# A nanobody against a helical surface of a VRR-NUC domain protein

A helical histidine marked the modelled binding site on the VRR-NUC domain-containing protein of *Amycolatopsis alkalitolerans*, offering a nanobody both a ring to lie against and a partner for hydrogen bonds. All structures and outcomes described here were computed, and experiments might show otherwise.

Target sequence: MQVEVRTAAAELGIRCFHPHESRRDMPGWPDLVLFGRGGLIFRELKSTAGRVSRDQQLVGAELARAGADWAVWRPKDWLDGRIHRELNQLARVNKITH

Starting nanobody: QVQLVETGGGLVQPGGSLKLSCAASGSTSSIYVIGWYRQAPGKQRELVATMSKSGMTYSEDSVKGRFTISRDNAKNTVYLQMNSLKPEDTAVYYCNALTIRGRGGDYWGQGTQVTVSS

The two are predicted to dock like this:
């Protein structure tokens, strides 16, 4: 799923930051930071059965409290079109009239 | 840039089976997710089953064990095998393809009617 999401983001011109390792700076930091002309989002990637850790929940809640768009993406979100819709939202292009 | 054509709908008795086909044409290499939605009269369109390019599948709980999504990549065709059909499966079934190429698109077929009645 992660490879498919990052490939799709790149094809839409969405910048996608994936910290390769946590760097131990902040346990629970989200897997992906994505941004484009339509905004900035933070996404935790989980398998279908994967659990959101306590650290991830705490960081997510702090990000949300700060006004950030934090959420969890699971394989069903790819397959039901949720991720596709969110990426399209980020990829919005301001119309430039010629 | 993607065209979808459904076939295989019809009238069947409860407990019967149907196999729907969705033939995709055009920019089919850009399709990342393809599958089936349905809409019954007076209800919102709902997901039935989908498949990713890598072969991951998802099915709604109400159809698990009864409906199977499959594909033939050589024909650019996806199938929905529907078994143990119930009257509540009566709906228009739509093929849907999601693309990410360039402008990101959401493509729908015309729909095929499935009616399950005694």
């Amino acid at each position: 799923m992660q490879v498919e999401v990052r490939t799709a983001a790149a094809e839409l011109g969405i910048r996608c930051f994936h910290p390769h390792e946590s760097r131990r700076d902040m346990p629970g930091w989200p897997d992906l930071v994505l941004f484009g002309r339509g905004g900035l989002i933070f996404r935790e990637l989980k398998s279908t059965a994967g659990r959101v850790s306590r650290d991830q929940q705490l960081v997510g809640a702090e990000l949300a409290r700060a006004g950030a768009d934090w959420a969890v993406w699971r394989p069903k979100d790819w397959l039901d079109g949720r991720i596709h819709r969110e990426l399209n939202q980020l990829a919005r292009v301001n119309k430039i009239t010629h | 840039q993607v065209q979808l054509v459904e076939t295989g709908g019809g009238l069947v008795q409860p407990g019967g089976s149907l196999k729907l086909s969705c033939a995709a044409s055009g920019s089919t290499s850009s399709i990342y997710v393809i599958g089936w939605y349905r809409q019954a009269p007076g209800k919102q369109r709902e997901l039935v089953a989908t498949m990713s390019k890598s072969g991951m599948t998802y099915s709604e709980d109400s159809v698990k064990g009864r409906f199977t999504i499959s594909r033939d990549n050589a024909k650019n065709t996806v199938y929905l095998q529907m078994n143990s059909l119930k009257p509540e499966d009566t709906a228009v079934y739509y093929c849907n393809a999601l693309t990410i190429r360039g402008r990101g698109g959401d493509y729908w077929g015309q729909g095929t009617q499935v009616t399950v009645s005694s």

Residues are numbered sequentially along each chain, not by an antibody scheme. The histidine, target H84, initially met CDR3 through the side chain of L98 and the backbones of T99 and G105. Nearby, target W78 and L79 presented a hydrophobic patch to CDR1 and CDR2, while framework Y37 and L47 met target D80. Each trial mutated the best design so far, called the parent.

## CDR3 and the helices around H84

Trial 1 introduced G102Y at a glycine with no persistent target contact. Judged against the parent, the mutation conferred essentially no change in predicted binding, and it was not kept. The tyrosine also found no lasting partner, which probably explained its neutrality.

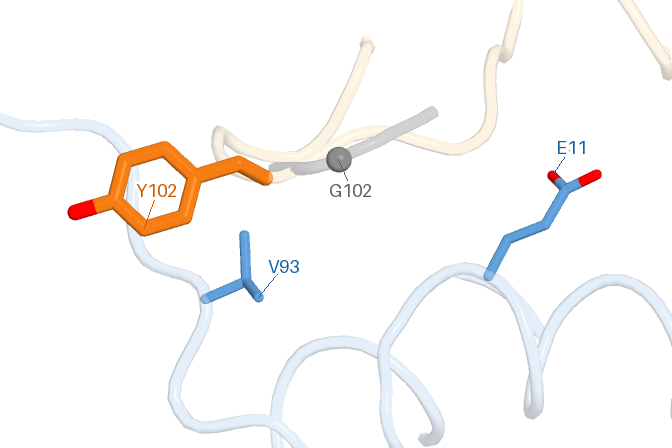
G102Y near target E11 and V93, with the old side chain in gray, the new one in orange and target residues in blue. In every panel, a dashed line is a polar contact in that particular model; a bond that most other predictions lack is treated as absent in the text.

Trial 2 combined L98Q and G105P, replacing residues that met target H84 by side chain and backbone, respectively. For this variant, predicted affinity fell sharply, and the parent was retained. No reliable binding arrangement emerged. Glutamine makes a hydrophobic contact polar, while proline restricts the backbone and lacks an amide hydrogen, so either could have been responsible.

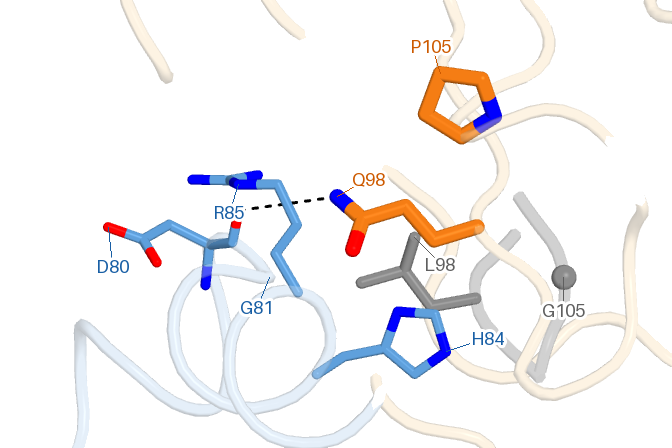
L98Q and G105P with target D80, G81, H84 and R85.

Trial 3 paired I100Y with R103W. The isoleucine had rested against target A8 and L12, whereas the arginine only grazed N88. With these mutations, affinity was predicted to increase greatly, and the variant became the parent.

Y100 kept the isoleucine's contacts, reached target W78, H84 and L87, and hydrogen-bonded to the H84 backbone. W103 merely brushed target L12 and V93. Target E11 also gained contact with binder Y32 and hydrogen bonds to the backbones of R101 and G102. The contacts suggested that tyrosine bridged the helices with its ring and anchored itself by its hydroxyl, although the trial did not separate the mutations.

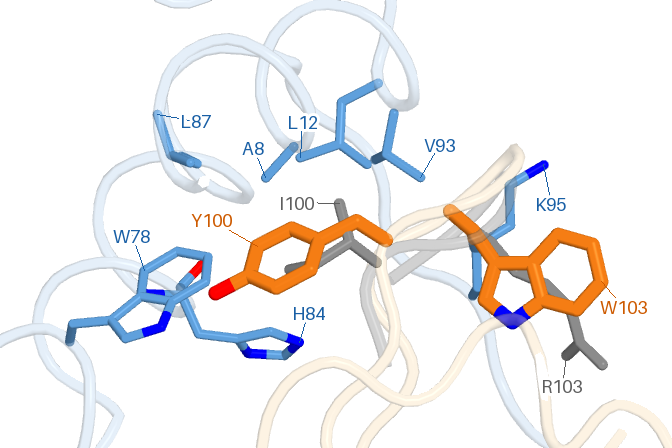
I100Y and R103W with target A8, L12, W78, H84, L87 and V93.

Trial 4 made G102S, at a glycine whose backbone now bonded to that of target E11. The prediction was much looser binding, so glycine stayed. The variant could not be placed dependably on the target. Since tyrosine had been tolerated here earlier, the loop may have needed glycine's conformational freedom only once it engaged E11.

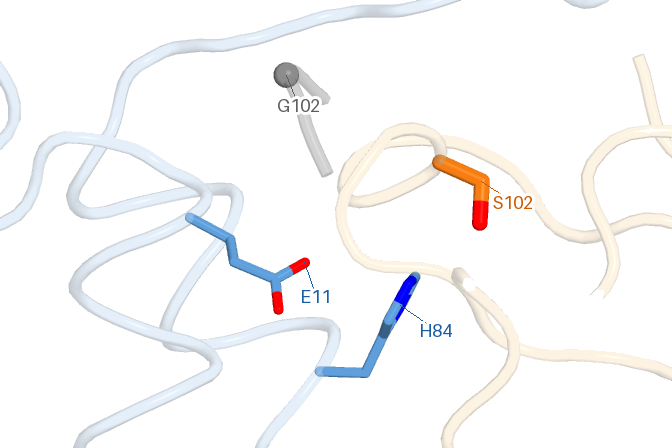
G102S laid onto the parent's pose, beside target E11 and H84.

## Position 100 between the helices

In trial 5, Y100P replaced the tyrosine that spanned target A8, L12, W78, H84 and L87. The mutation was expected to weaken binding severely and was discarded. Proline reached only target E11 and L12. Binder Y32 shifted from target E11 toward A8 and H84, and the R101 backbone lost its bond to E11. Proline was probably too short to bridge the helices and may also have distorted the loop.

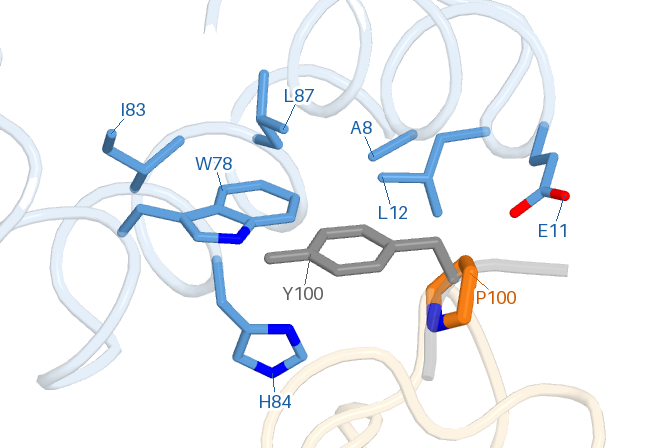
Y100P among target A8, E11, L12, W78, H84 and L87.

Trial 6 built Y100W and W103R into the parent, changing the bridging tyrosine and the tryptophan that skimmed target L12 and V93. The variant was modelled as the weaker binder and was set aside. W100 covered the same target residues as tyrosine, plus E11, but lacked the bond to the H84 backbone, and R103 remained peripheral. Binder T99 lost its bond to H84, while Y32 again exchanged E11 for H84. A large ring thus seemed an incomplete substitute for tyrosine, though W103R may have contributed.

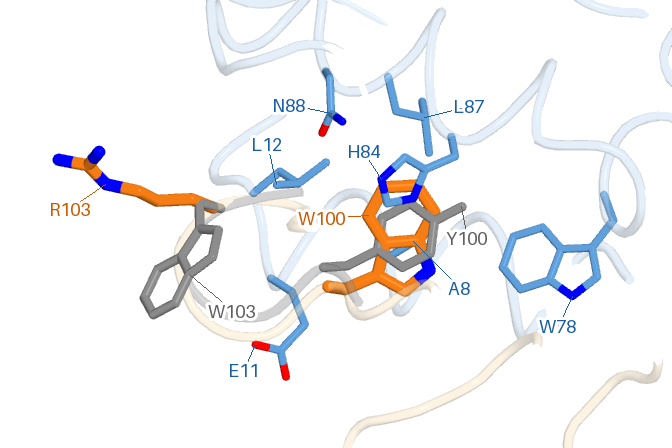
Y100W and W103R with target A8, E11, L12, W78, H84, L87 and N88.

Trial 7 exchanged the same bridging tyrosine for a smaller ring through Y100H. Compared with the parent, it conferred greatly diminished binding in the model, and tyrosine was retained. Histidine touched target A8 and E11 and hydrogen-bonded to the latter, but no longer reached L12, W78, H84 or L87. Binder Y32 moved to H84, and the R101 backbone released E11. The shorter, more polar ring apparently suited the glutamate better than the hydrophobic space between the helices.

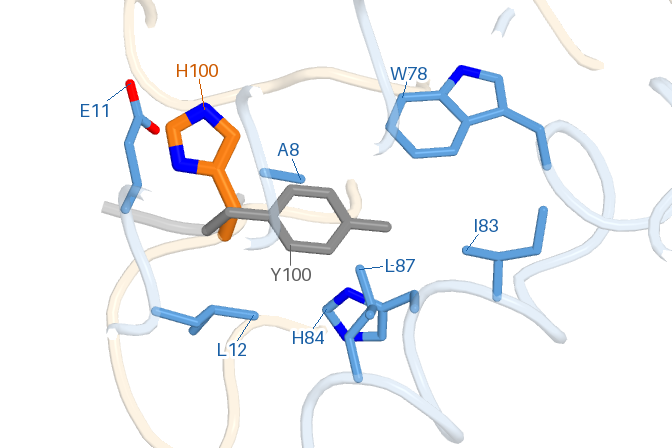
Y100H among target A8, E11, L12, W78, H84 and L87.

## CDR1 and the tip of CDR3

Trial 8 introduced Y32N in CDR1, where tyrosine had lain against target E11 and W78 and hydrogen-bonded to E11. Computed affinity rose, and this variant became the parent. Asparagine made only glancing contact with W78, and the bond from the binder's R101 backbone to E11 disappeared. These contact losses did not explain the gain.

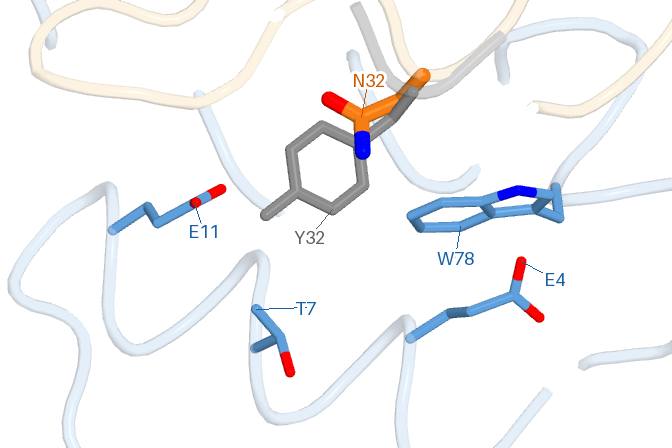
Y32N beside target E4, T7, E11 and W78.

Trial 9 made W103G, removing a ring that in this parent rested on target V93. Affinity was expected to increase, and the mutation was carried forward. Glycine lightly touched target L12, N88, V93 and K95. Its flexibility may have let the loop settle more comfortably, a benefit that could outweigh a peripheral hydrophobic contact.

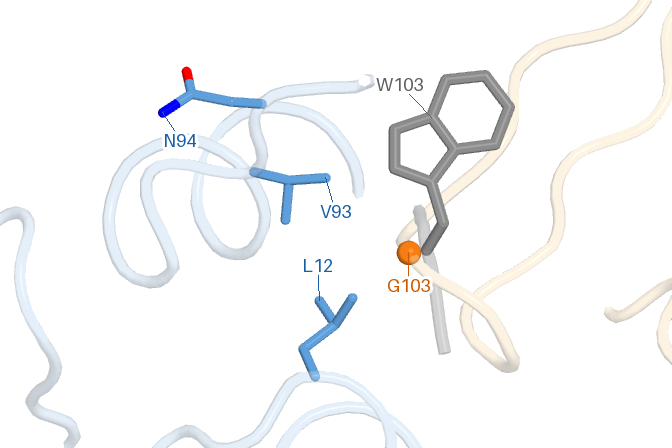
W103G near target L12, V93 and N94.

Trial 10 combined Y100I and G103R, returning the bridging tyrosine and the lightly engaged glycine to their starting identities. Introducing them gave far looser predicted binding, and neither was kept. Isoleucine touched target A8, E11, L12 and H84 but missed W78, L87 and the backbone bond, while arginine grazed V93 and N94. Binder N32 gained a bond to H84, but Y37, T99 and G104 lost theirs to target D80, H84 and N88, respectively. Both shorter reach at 100 and reduced flexibility at 103 were plausible causes.

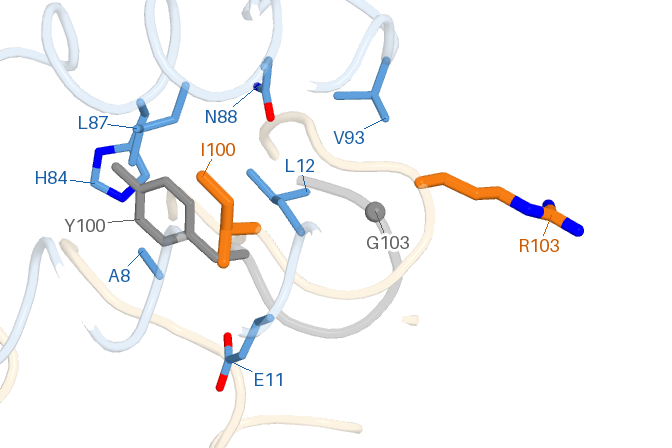
Y100I and G103R with target A8, E11, L12, H84, L87, N88 and V93.

Trial 11 joined R101F to G103L. The arginine had formed a salt bridge with target E11, and the glycine had skimmed the edge of the site. The pair was expected to weaken binding substantially, leaving the parent in place. Phenylalanine scarcely met E11, leucine only brushed target L12 and N88, and binder G104 lost its bond to N88. Losing the charge pair probably mattered, but its cost could not be separated from that of replacing glycine.

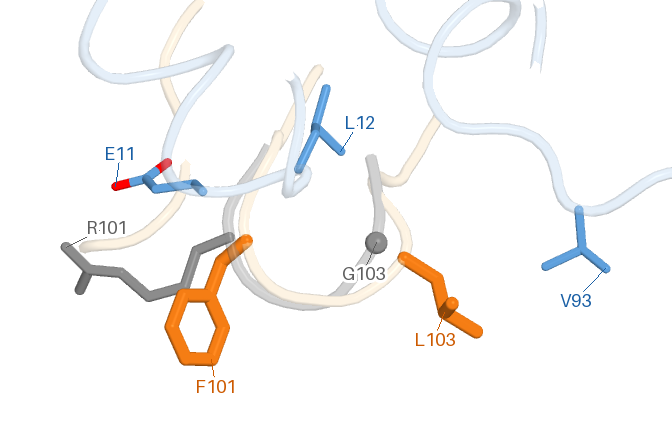
R101F and G103L near target E11, L12 and V93.

## The surface from W78 to H84 and the adjoining helix

Trial 12 built T50Q from the parent, altering a CDR2 threonine that hydrogen-bonded to the backbone of target L79. The variant was predicted to be much the weaker binder and was dropped. Its position on the target was uncertain. Glutamine can also donate a hydrogen bond, but it was probably too long for a backbone partner so close at hand.

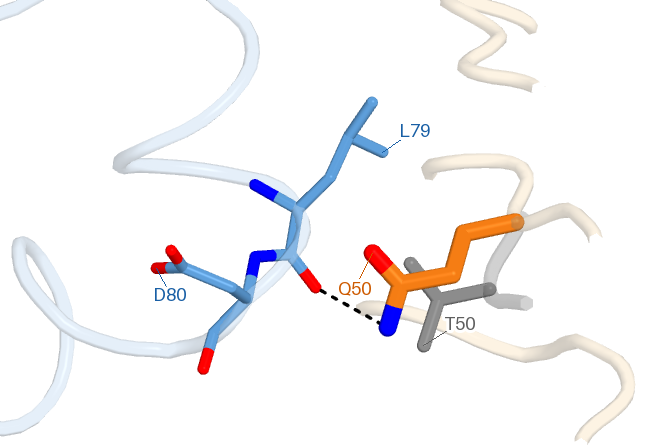
T50Q beside target L79 and D80.

Trial 13 applied L98S to the leucine lying against target H84. Relative to the parent, it conferred markedly diminished computed binding, so leucine remained. No well-defined complex was obtained. A small polar side chain presumably left the histidine ring unsupported, in keeping with the earlier variant that contained L98Q.

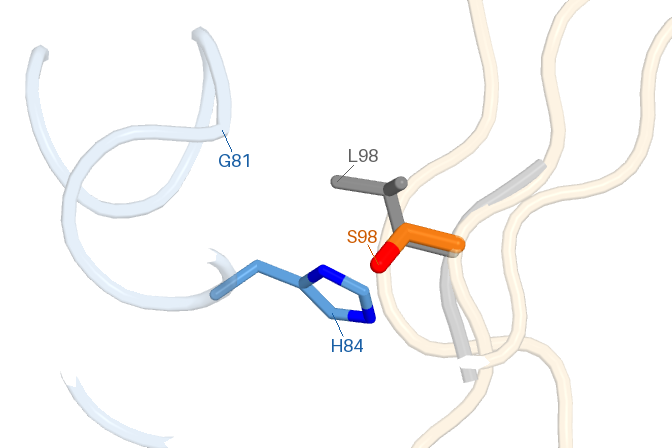
L98S laid onto the parent's pose, beside target G81 and H84.

Trial 14 paired Y100I with G103Y, replacing the tyrosine bonded to target H84 and the glycine near N88. Modelled affinity fell steeply, and the parent stood. Isoleucine again missed target W78 and L87, and Y103 found no stable contact. The backbones of binder G104 and G105 lost their bonds to N88 and H84, respectively. A tyrosine at 103 evidently could not stand in for one at 100, although either mutation might have disturbed the loop.

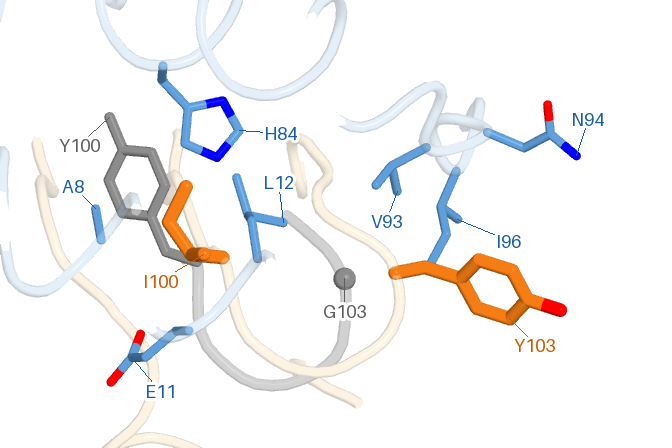
Y100I and G103Y with target A8, E11, L12, H84 and V93.

Trial 15 enlarged the leucine beside target H84 through L98W. With this mutation, affinity was predicted to decrease greatly, and it was not adopted. Tryptophan touched target L79, D80 and G81 as well as H84, and binder Y100 gained a bond to H84. However, binder V33 lost contact with L79, and Y37 and T99 lost their bonds to D80 and H84. The bulky ring seemed to win its contacts by displacing its neighbours.

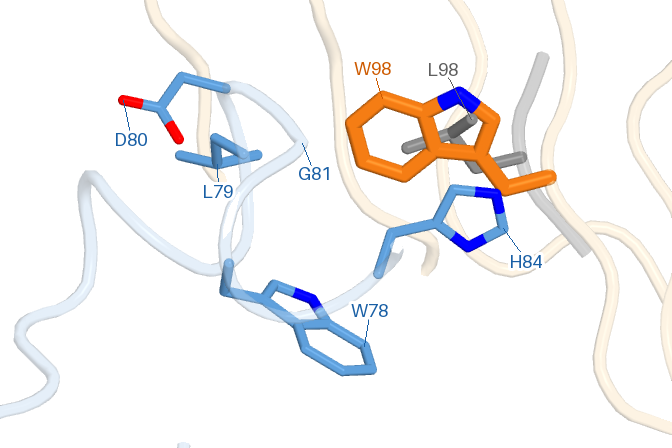
L98W among target W78, L79, D80, G81 and H84.

Trial 16 introduced V33S at the CDR1 valine seated against target W78 and L79. The model indicated much looser binding, and valine was kept. The variant had no convincing placement on the target. Serine probably offered too little nonpolar surface to cover this hydrophobic patch.

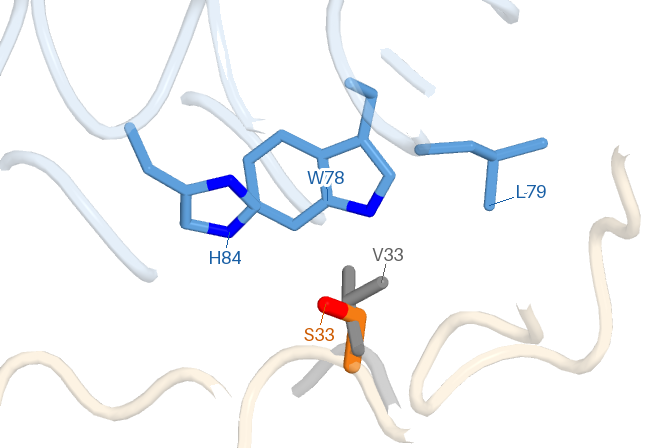
V33S beside target W78, L79 and H84.

## The interface as a whole

The best design was the variant from trial 9, which differed from the start by Y32N, I100Y and R103G and was predicted to bind far better.

Its sequence: QVQLVETGGGLVQPGGSLKLSCAASGSTSSINVIGWYRQAPGKQRELVATMSKSGMTYSEDSVKGRFTISRDNAKNTVYLQMNSLKPEDTAVYYCNALTYRGGGGDYWGQGTQVTVSS

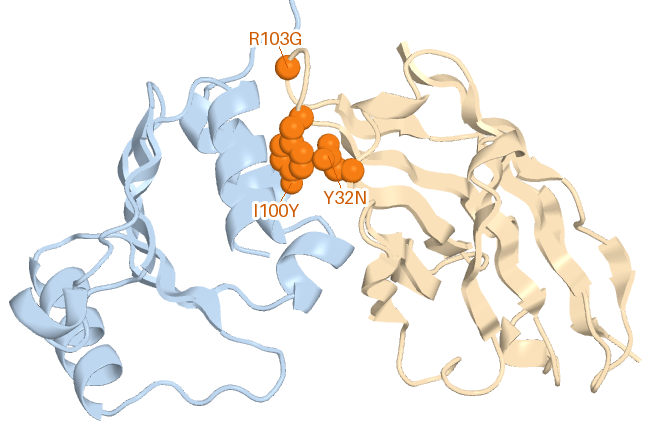
The whole final complex, with the target in pale blue, the binder in pale orange and the side chains that differ from the start as orange spheres.

The predictions favored a binder organised around target H84 and the hydrophobic surface beside it. Tyrosine suited binder position 100, where it reached target A8, L12, W78 and L87 and bonded to the H84 backbone. Position 98 called for a medium-sized hydrophobic residue such as leucine against H84, position 33 for a compact nonpolar one such as valine against W78 and L79, and position 50 for a short hydrogen-bond donor such as threonine. Arginine at 101 complemented target E11, although it was never varied alone.

Around these anchors, the predictions preferred asparagine to tyrosine at 32 and favored a glycine-rich stretch from 102 to 105, whose backbone bonded to target H84, N88 and K95. They argued against shorter side chains at 100, serine at 33, 98 or 102, and extra bulk at 50 or 98, even where a larger residue touched more of the target.